# An antibody Fv against a DUF2283 domain-containing protein

Let's begin with an antibody Fv and how it sits on its target, a DUF2283 domain-containing protein.

Here is the target: MEISYDKDADALYIEFRKGTFARNKKLDDHTIFDLDSDGNLLGIELLNVSRRIPRDSISKVSVRNISLVTEN

And here is the starting design: VH: QVQLQESGPGLVAPSQSLSITCTVSGFSLTYYWVNWVRQPPGKGLEWLGMIADNGDTHYNSALKSRLSISKDNSKSQVFLKMNSLHTDDTARYYCARGRYEPRAYWGQGTTLTVSS VL: DIVLTQSPASLSASVGETVTITCRASGNIDGFLAWYQQKQGKSPQLLVYYGSNLADGVPSRFSGSGSGTQYSLKINSLQPDDFGSYYCQHEYEVPYTFGGGTKLEIK

Folding the sequences together gives this model.
Amino acid sequence: MEISYDKDADALYIEFRKGTFARNKKLDDHTIFDLDSDGNLLGIELLNVSRRIPRDSISKVSVRNISLVTEN
Amino acid sequence: QVQLQESGPGLVAPSQSLSITCTVSGFSLTYYWVNWVRQPPGKGLEWLGMIADNGDTHYNSALKSRLSISKDNSKSQVFLKMNSLHTDDTARYYCARGRYEPRAYWGQGTTLTVSS
Amino acid sequence: DIVLTQSPASLSASVGETVTITCRASGNIDGFLAWYQQKQGKSPQLLVYYGSNLADGVPSRFSGSGSGTQYSLKINSLQPDDFGSYYCQHEYEVPYTFGGGTKLEIK
Repeated sequence: MEISYDKDADALYIEFRKGTFARNKKLDDHTIFDLDSDGNLLGIELLNVSRRIPRDSISKVSVRNISLVTEN
Repeated sequence: QVQLQESGPGLVAPSQSLSITCTVSGFSLTYYWVNWVRQPPGKGLEWLGMIADNGDTHYNSALKSRLSISKDNSKSQVFLKMNSLHTDDTARYYCARGRYEPRAYWGQGTTLTVSS
Repeated sequence: DIVLTQSPASLSASVGETVTITCRASGNIDGFLAWYQQKQGKSPQLLVYYGSNLADGVPSRFSGSGSGTQYSLKINSLQPDDFGSYYCQHEYEVPYTFGGGTKLEIK
């Protein structure tokens, strides 16, 4: 998973997987889902981020409750 | 400053191939998409195709057999190639940055004339 | 492929009038529609994105509306600088397509 922020566009992109874009779906004008041809989620585009997300939250990422992958 | 600038041969004979270069600055091709659009004299805009940040390409269905889009991220260049040119491929060719676009950015375009 | 049918193809109007240009999609484009203005000899310039959002620097006399397959661009109180060509484009799914254009001329 990769998170990137473009300061000039005020856009944040969350990439969940590599894949070939086929279509968009939007929740609203500032939240866009990138889908492949099978409807799988490739990533989320967030726009107007500095006005909607606190600055500290943009610079910090916490991951919780990821514990169910067991190799042995 | 975000800028895109097209450069091409200007005049090409029928049946030959076209290569146009879009040179970009102020943004990275590893994060943005680039579209190609053309406009014949006195006619409307026609979307030709695009190349995504990861290098995947998509094409106008009617032109797909003749088009190829590629890029060089390190040189900040995107390339449009078109084979088997006809006189009706005469047009102004634009490149434009895609995605994240409350501020659309287009090049000024370059004119291609296909004539014997 | 999704086809955009733009109407009218040409339109004559006077300064101060209000005009509406329409764009109909052959399938749902879920609001992923842009409007462009193009003046003679210039590159297209974005007016509206995602159906109804004004691009930076676009006067509020321009407005976009619509959903699903039906979209409109409205220009209130036409100014001399508004005459030129107008195009819709969808970015819902690949391949993208443009409408056929509307030429707006002074009466």

Numbering runs sequentially along each chain. H: marks the binder's heavy chain, L: its light chain, and residues without a prefix belong to the target. Every structure and binding effect you'll meet is computed, not measured in a laboratory.

The target's F21 lies against H:W33, H:M50 and L:V94. From CDR-H1, H:Y32 hydrogen-bonds to D6. From CDR-H3, H:R99 forms salt bridges with D34 and E45, while H:Y100 rests on A11 and E45. On the light side, CDR-L3 hydrogen-bonds to the backbone of A22 and N24, and L:F32 and L:Y50 meet at I32.

At each step, a script makes swaps in the baseline, our best design so far.

## Around F21 and the light-chain loops

We start with H:W33→E and L:G31→D, and the predicted interaction suffers. The tryptophan lies against F21, and the glycine only grazes K26. The variant has no reliable pose, so we can't inspect its contacts. Trading an aromatic partner of F21 for a charge is a plausible cost, though either swap could be responsible.

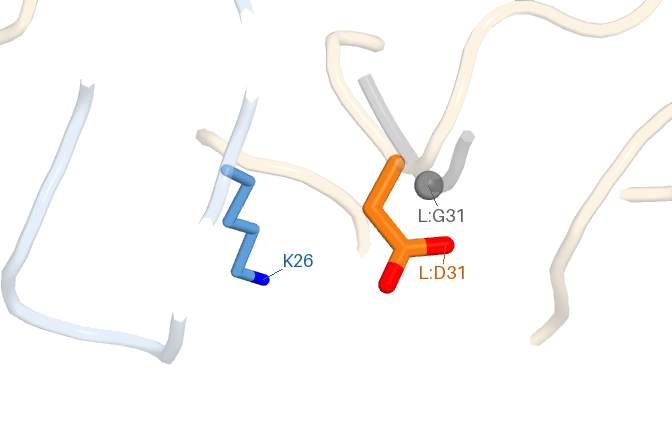
Here is L:G31→D near K26, with the old side chain in gray, the new one in orange and target residues in blue. The close-ups each come from a single predicted structure, whose polar contacts are dashed; a bond that most other predictions lack is treated as absent in the text.

In step two, adding H:W33→F and L:E91→I should make binding tighter. The smaller ring still meets F21. The isoleucine keeps the hydrogen bond to N24, which uses the binder's backbone, and elsewhere H:P102 gains contact with L47. Perhaps phenylalanine fits better, or shedding a charge at the interface helps; we can't separate the two. Both swaps enter the baseline.

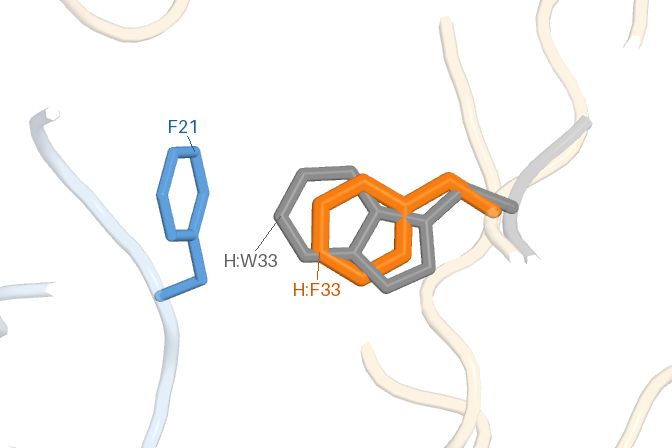
This is H:W33→F beside F21.

Step three brings L:F32→Y and L:Y50→W, and the computed verdict is a badly impaired binder. In the baseline, L:F32 lies across N24, K25, K26 and I32, and L:Y50 touches D29, I32 and L47. Both swaps add bulk, and no dependable pose emerges. Crowding around I32 is one possible reading.

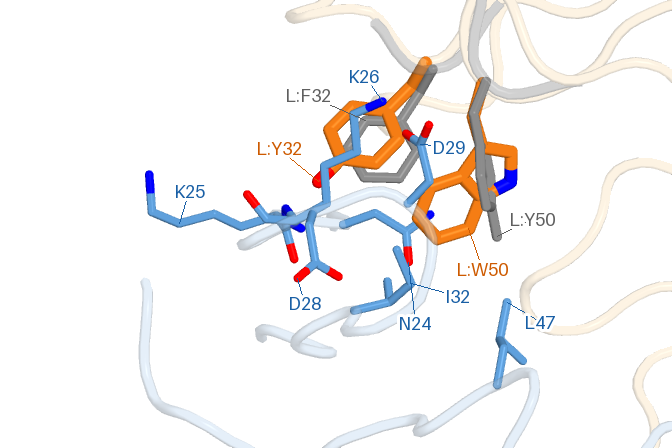
L:F32→Y and L:Y50→W are laid onto the earlier design's pose, among residues including N24, K26, D29 and I32.

With L:Y50→P and L:Y92→R in step four, predicted binding goes down sharply. Proline removes the aromatic ring beside I32 and constrains the loop. L:Y92 rests on R23 and pairs backbones with N24, so an arginine there could bring like charges together. Both ideas are inferences, since the variant's placement is uncertain.

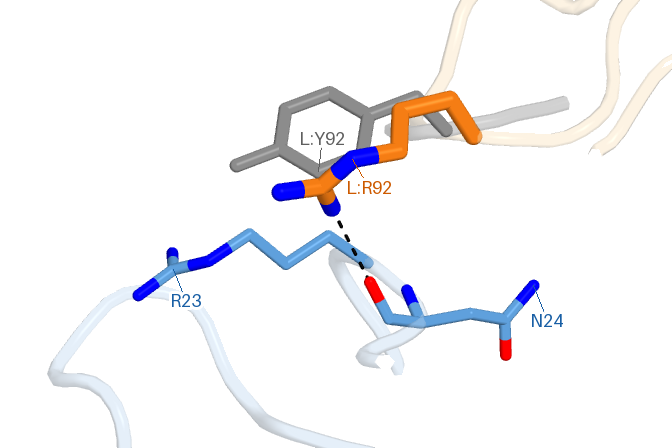
We see L:Y92→R with R23 and N24.

Step five's variant, with H:Y32→N and L:V94→W, should bind far less tightly than the baseline. Asparagine is probably too short to reproduce the tyrosine's hold on D6. The valine nestles against F21 and A22, pairing backbones with A22, and tryptophan would need much more room. Again, we have no trustworthy pose.

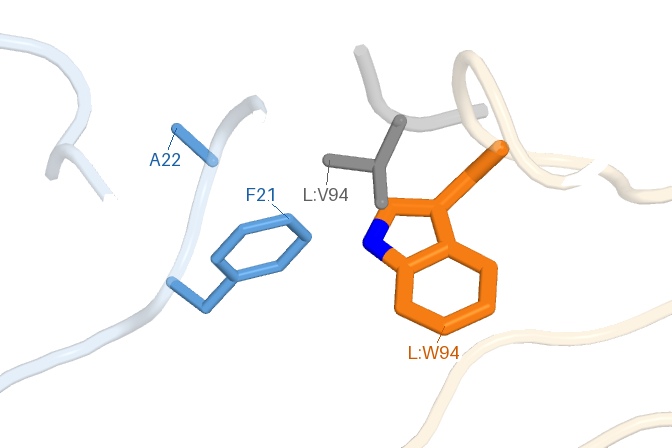
This view shows L:V94→W at F21 and A22.

Step six combines H:D56→L with L:V94→W, and the predicted interaction suffers heavily. The aspartate touches and hydrogen-bonds to T20, a bond that a leucine side chain cannot make. This complex is also unresolved. Tryptophan at L:94 has now fared badly with different partners, which casts suspicion on it without isolating it.

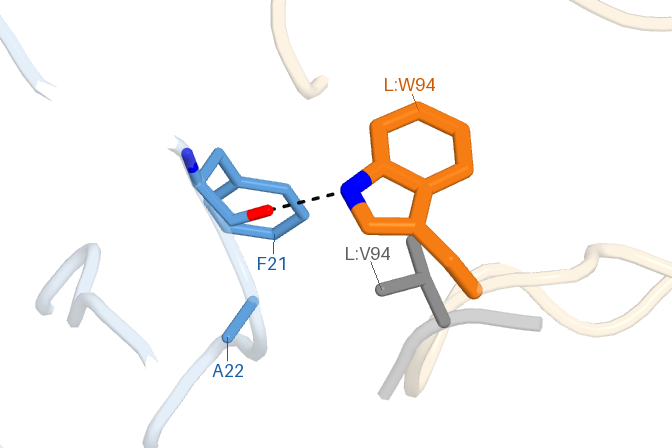
L:V94→W appears again beside F21 and A22.

Adding H:F33→L and L:Y50→F in step seven should make binding much weaker. The leucine has no stable contact with F21, and the nearby hydrogen bonds from H:N54 to G19 and H:D56 to T20 vanish. L:F50 keeps D29 and I32 but trades L47 for K26, while H:Y100 picks up N24 and I32. I read this as a shifted binder that loosens its hold on the loop carrying F21.

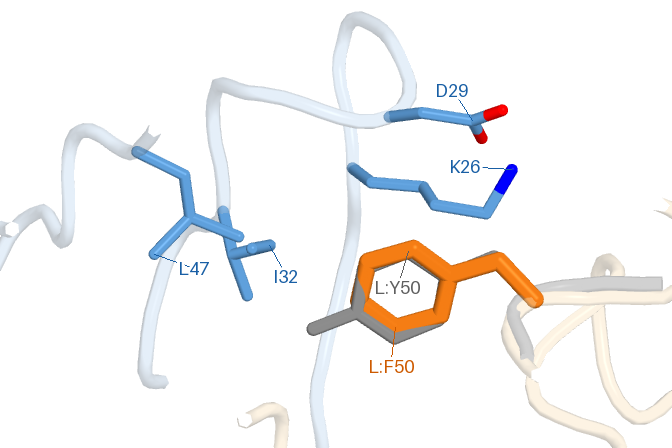
Here is L:Y50→F with K26, D29, I32 and L47.

Step eight tries H:F33→G and H:Y100→P, and the computed verdict is a severely impaired binder. These swaps remove the ring against F21 and the ring against A11, E45 and L47. No convincing pose results, as we might expect when so much packing surface goes at once.

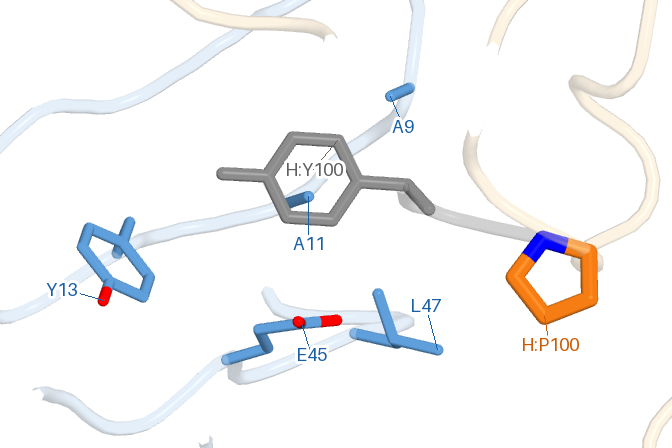
H:Y100→P is laid onto the earlier design's pose, near A9, A11, Y13, E45 and L47.

For L:F32→M and L:Y96→F in step nine, predicted binding goes down. Methionine keeps N24, K26 and I32 but lets go of K25. L:Y96 only brushes F21 and N24, whereas its replacement settles against F21, and H:M50 loses that contact. L:Y50 gains packing and a backbone hydrogen bond at K26. A flat ring may cover this strand better than flexible methionine, though the rearrangement at F21 could matter too.

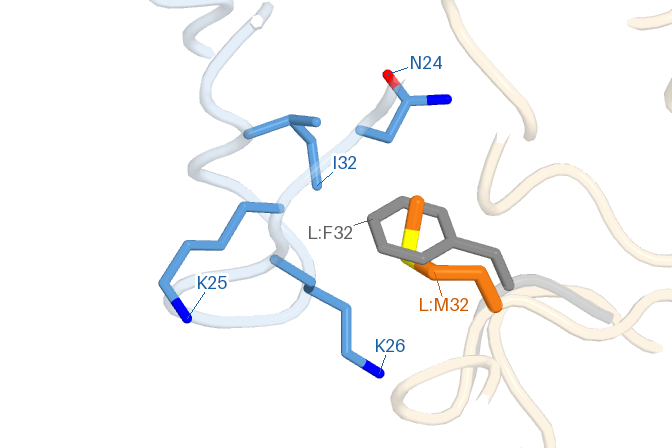
We look at L:F32→M against N24, K25, K26 and I32.

## The polar contacts at D6, D29 and R23

Step ten's variant, carrying H:Y32→F and L:N53→V, should bind much less tightly than the baseline. The new side chains still touch D6 and D29 respectively, but neither can hydrogen-bond to its aspartate. CDR-H3 also loses its contacts with L47 and its bond to the backbone of D8. These carboxylates appear to want polar partners as well as packing.

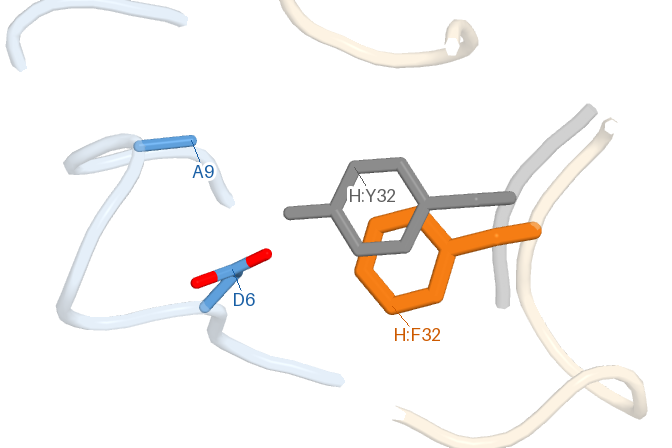
This is H:Y32→F near D6 and A9.

With H:Y32→T and L:E93→I in step eleven, the predicted interaction suffers greatly. Threonine has a hydroxyl but no lasting target contact, so reach seems to matter at D6. Isoleucine still touches R23, without the salt bridge. H:R97 gains a salt bridge to D8, but H:E101 comes close to the like-charged E45, H:F33 leaves F21, and H:Y100 leaves A11.

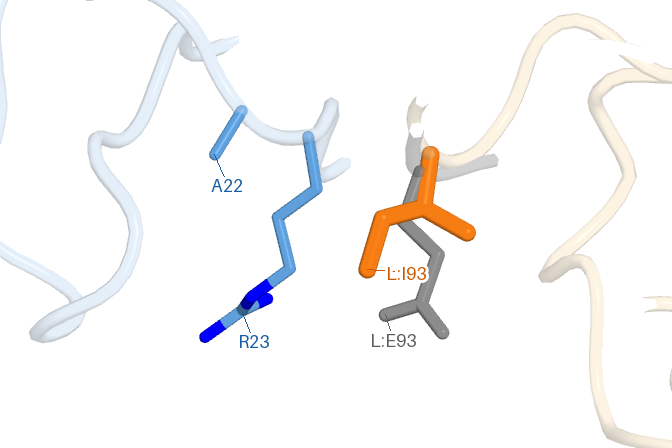
L:E93→I is shown with A22 and R23.

## The strand face around A11 and its neighbors

In step twelve, adding H:Y31→F and H:Y100→F should make binding much tighter. H:Y31 touches only S4, whereas phenylalanine spreads over S4, Y5, D6, A11 and L12. H:F100 keeps A11, E45 and L47 and adds L12 and Y13. Without their hydroxyls, the rings can probably settle closer onto this partly nonpolar face, though we can't divide the credit.

Meanwhile, H:R103 moves its hydrogen bond from the backbone of D8 to that of A9 and reaches L47. The gain comes despite losing the bond from H:R99 to Y13 and the salt bridge from L:E93 to R23. Both swaps join the baseline.

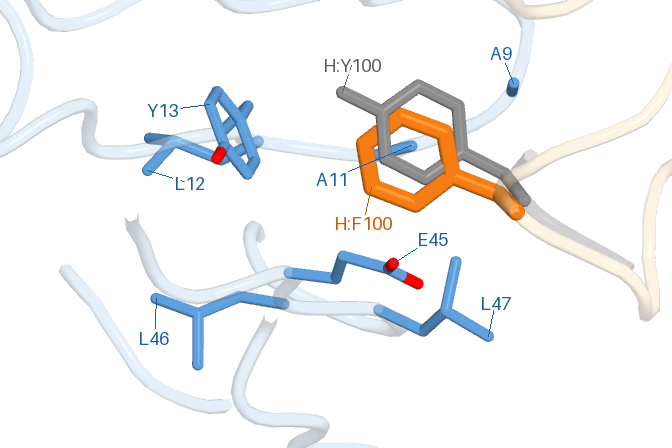
Here is H:Y100→F among residues including A11, L12, Y13, E45 and L47.

Step thirteen pairs H:F33→L with L:Y50→Q, and the computed verdict is a greatly impaired binder. Leucine again fails to hold F21. Glutamine hydrogen-bonds to the backbone of D29 but gives up the tyrosine's contacts with K26 and I32. H:F31 also slips off Y5, A11 and L12. The new bond seems a poor exchange for all that aromatic packing.

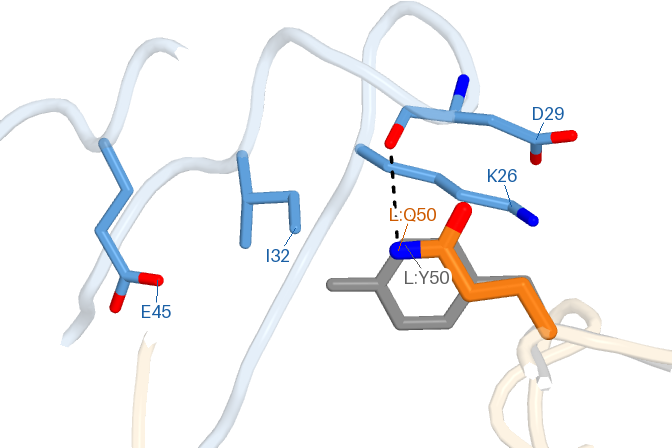
We see L:Y50→Q with K26, D29, I32 and E45.

With H:D53→P and H:P102→L in step fourteen, predicted binding goes down steeply. Neither residue at H:53 keeps steady contact with the target. At H:102, leucine touches A9 where proline touches L47. H:F31 gains Y13 but loses Y5, A11 and L12. Adding or removing a proline can reshape a loop, which might explain this displacement, although the contacts don't tell us which swap does it.

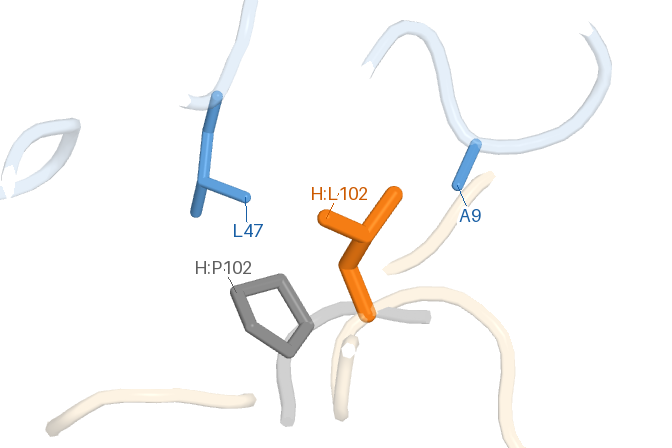
This view shows H:P102→L with A9 and L47.

Step fifteen's variant, with H:F33→V and H:D53→R, should bind far less tightly than the baseline. Where aspartate makes no steady contact, arginine packs against and hydrogen-bonds to Y13, and forms salt bridges with D34 and E45. But H:R99 loses its own bridge to D34, so the arginines may be competing. Valine misses F21, H:Y32 no longer lies against D6, and H:F100 leaves A11 while gaining N24 and I32. Attractive new contacts can apparently cost established ones.

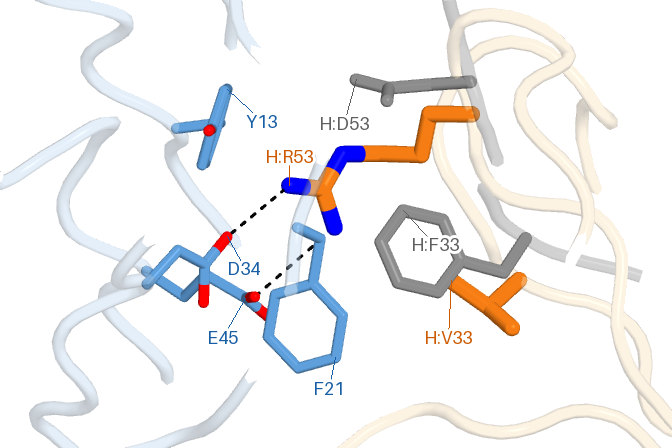
H:D53→R and H:F33→V appear with Y13, F21, D34 and E45.

## The interface as a whole

Our best design is the one from step twelve, carrying H:Y31→F, H:W33→F, H:Y100→F and L:E91→I. It is predicted to bind far better than the start, with a confidently modelled interface.

Here is its sequence: VH: QVQLQESGPGLVAPSQSLSITCTVSGFSLTFYFVNWVRQPPGKGLEWLGMIADNGDTHYNSALKSRLSISKDNSKSQVFLKMNSLHTDDTARYYCARGRFEPRAYWGQGTTLTVSS VL: DIVLTQSPASLSASVGETVTITCRASGNIDGFLAWYQQKQGKSPQLLVYYGSNLADGVPSRFSGSGSGTQYSLKINSLQPDDFGSYYCQHIYEVPYTFGGGTKLEIK

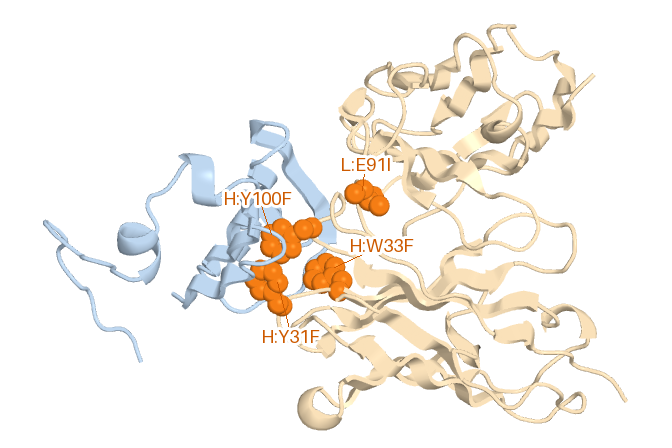
The whole final complex has the target in pale blue, the binder in pale orange and the side chains that differ from the start as orange spheres.

So what does this target want? Remembering that every swap comes with a partner, the predictions favor phenylalanines at H:31 and H:100, covering the face around A11 and L12. They favor an aromatic ring at H:33 against F21, and the original L:F32 and L:Y50 around K26 and I32. In CDR-L3, they favor keeping the backbone bonds to A22 and N24, with compact valine at L:94, tyrosine at L:92 and isoleucine suiting L:91.

They also favor polar side chains where these have partners: H:Y32 for D6, L:N53 for D29, H:D56 for T20 and H:R99 for D34. The salt bridge to R23 looks dispensable.

And they argue against nonaromatic residues at H:33, extra bulk at L:32, L:50 or L:94, adding or removing prolines in these loops, and new contacts that come at the expense of the packing on F21 and A11.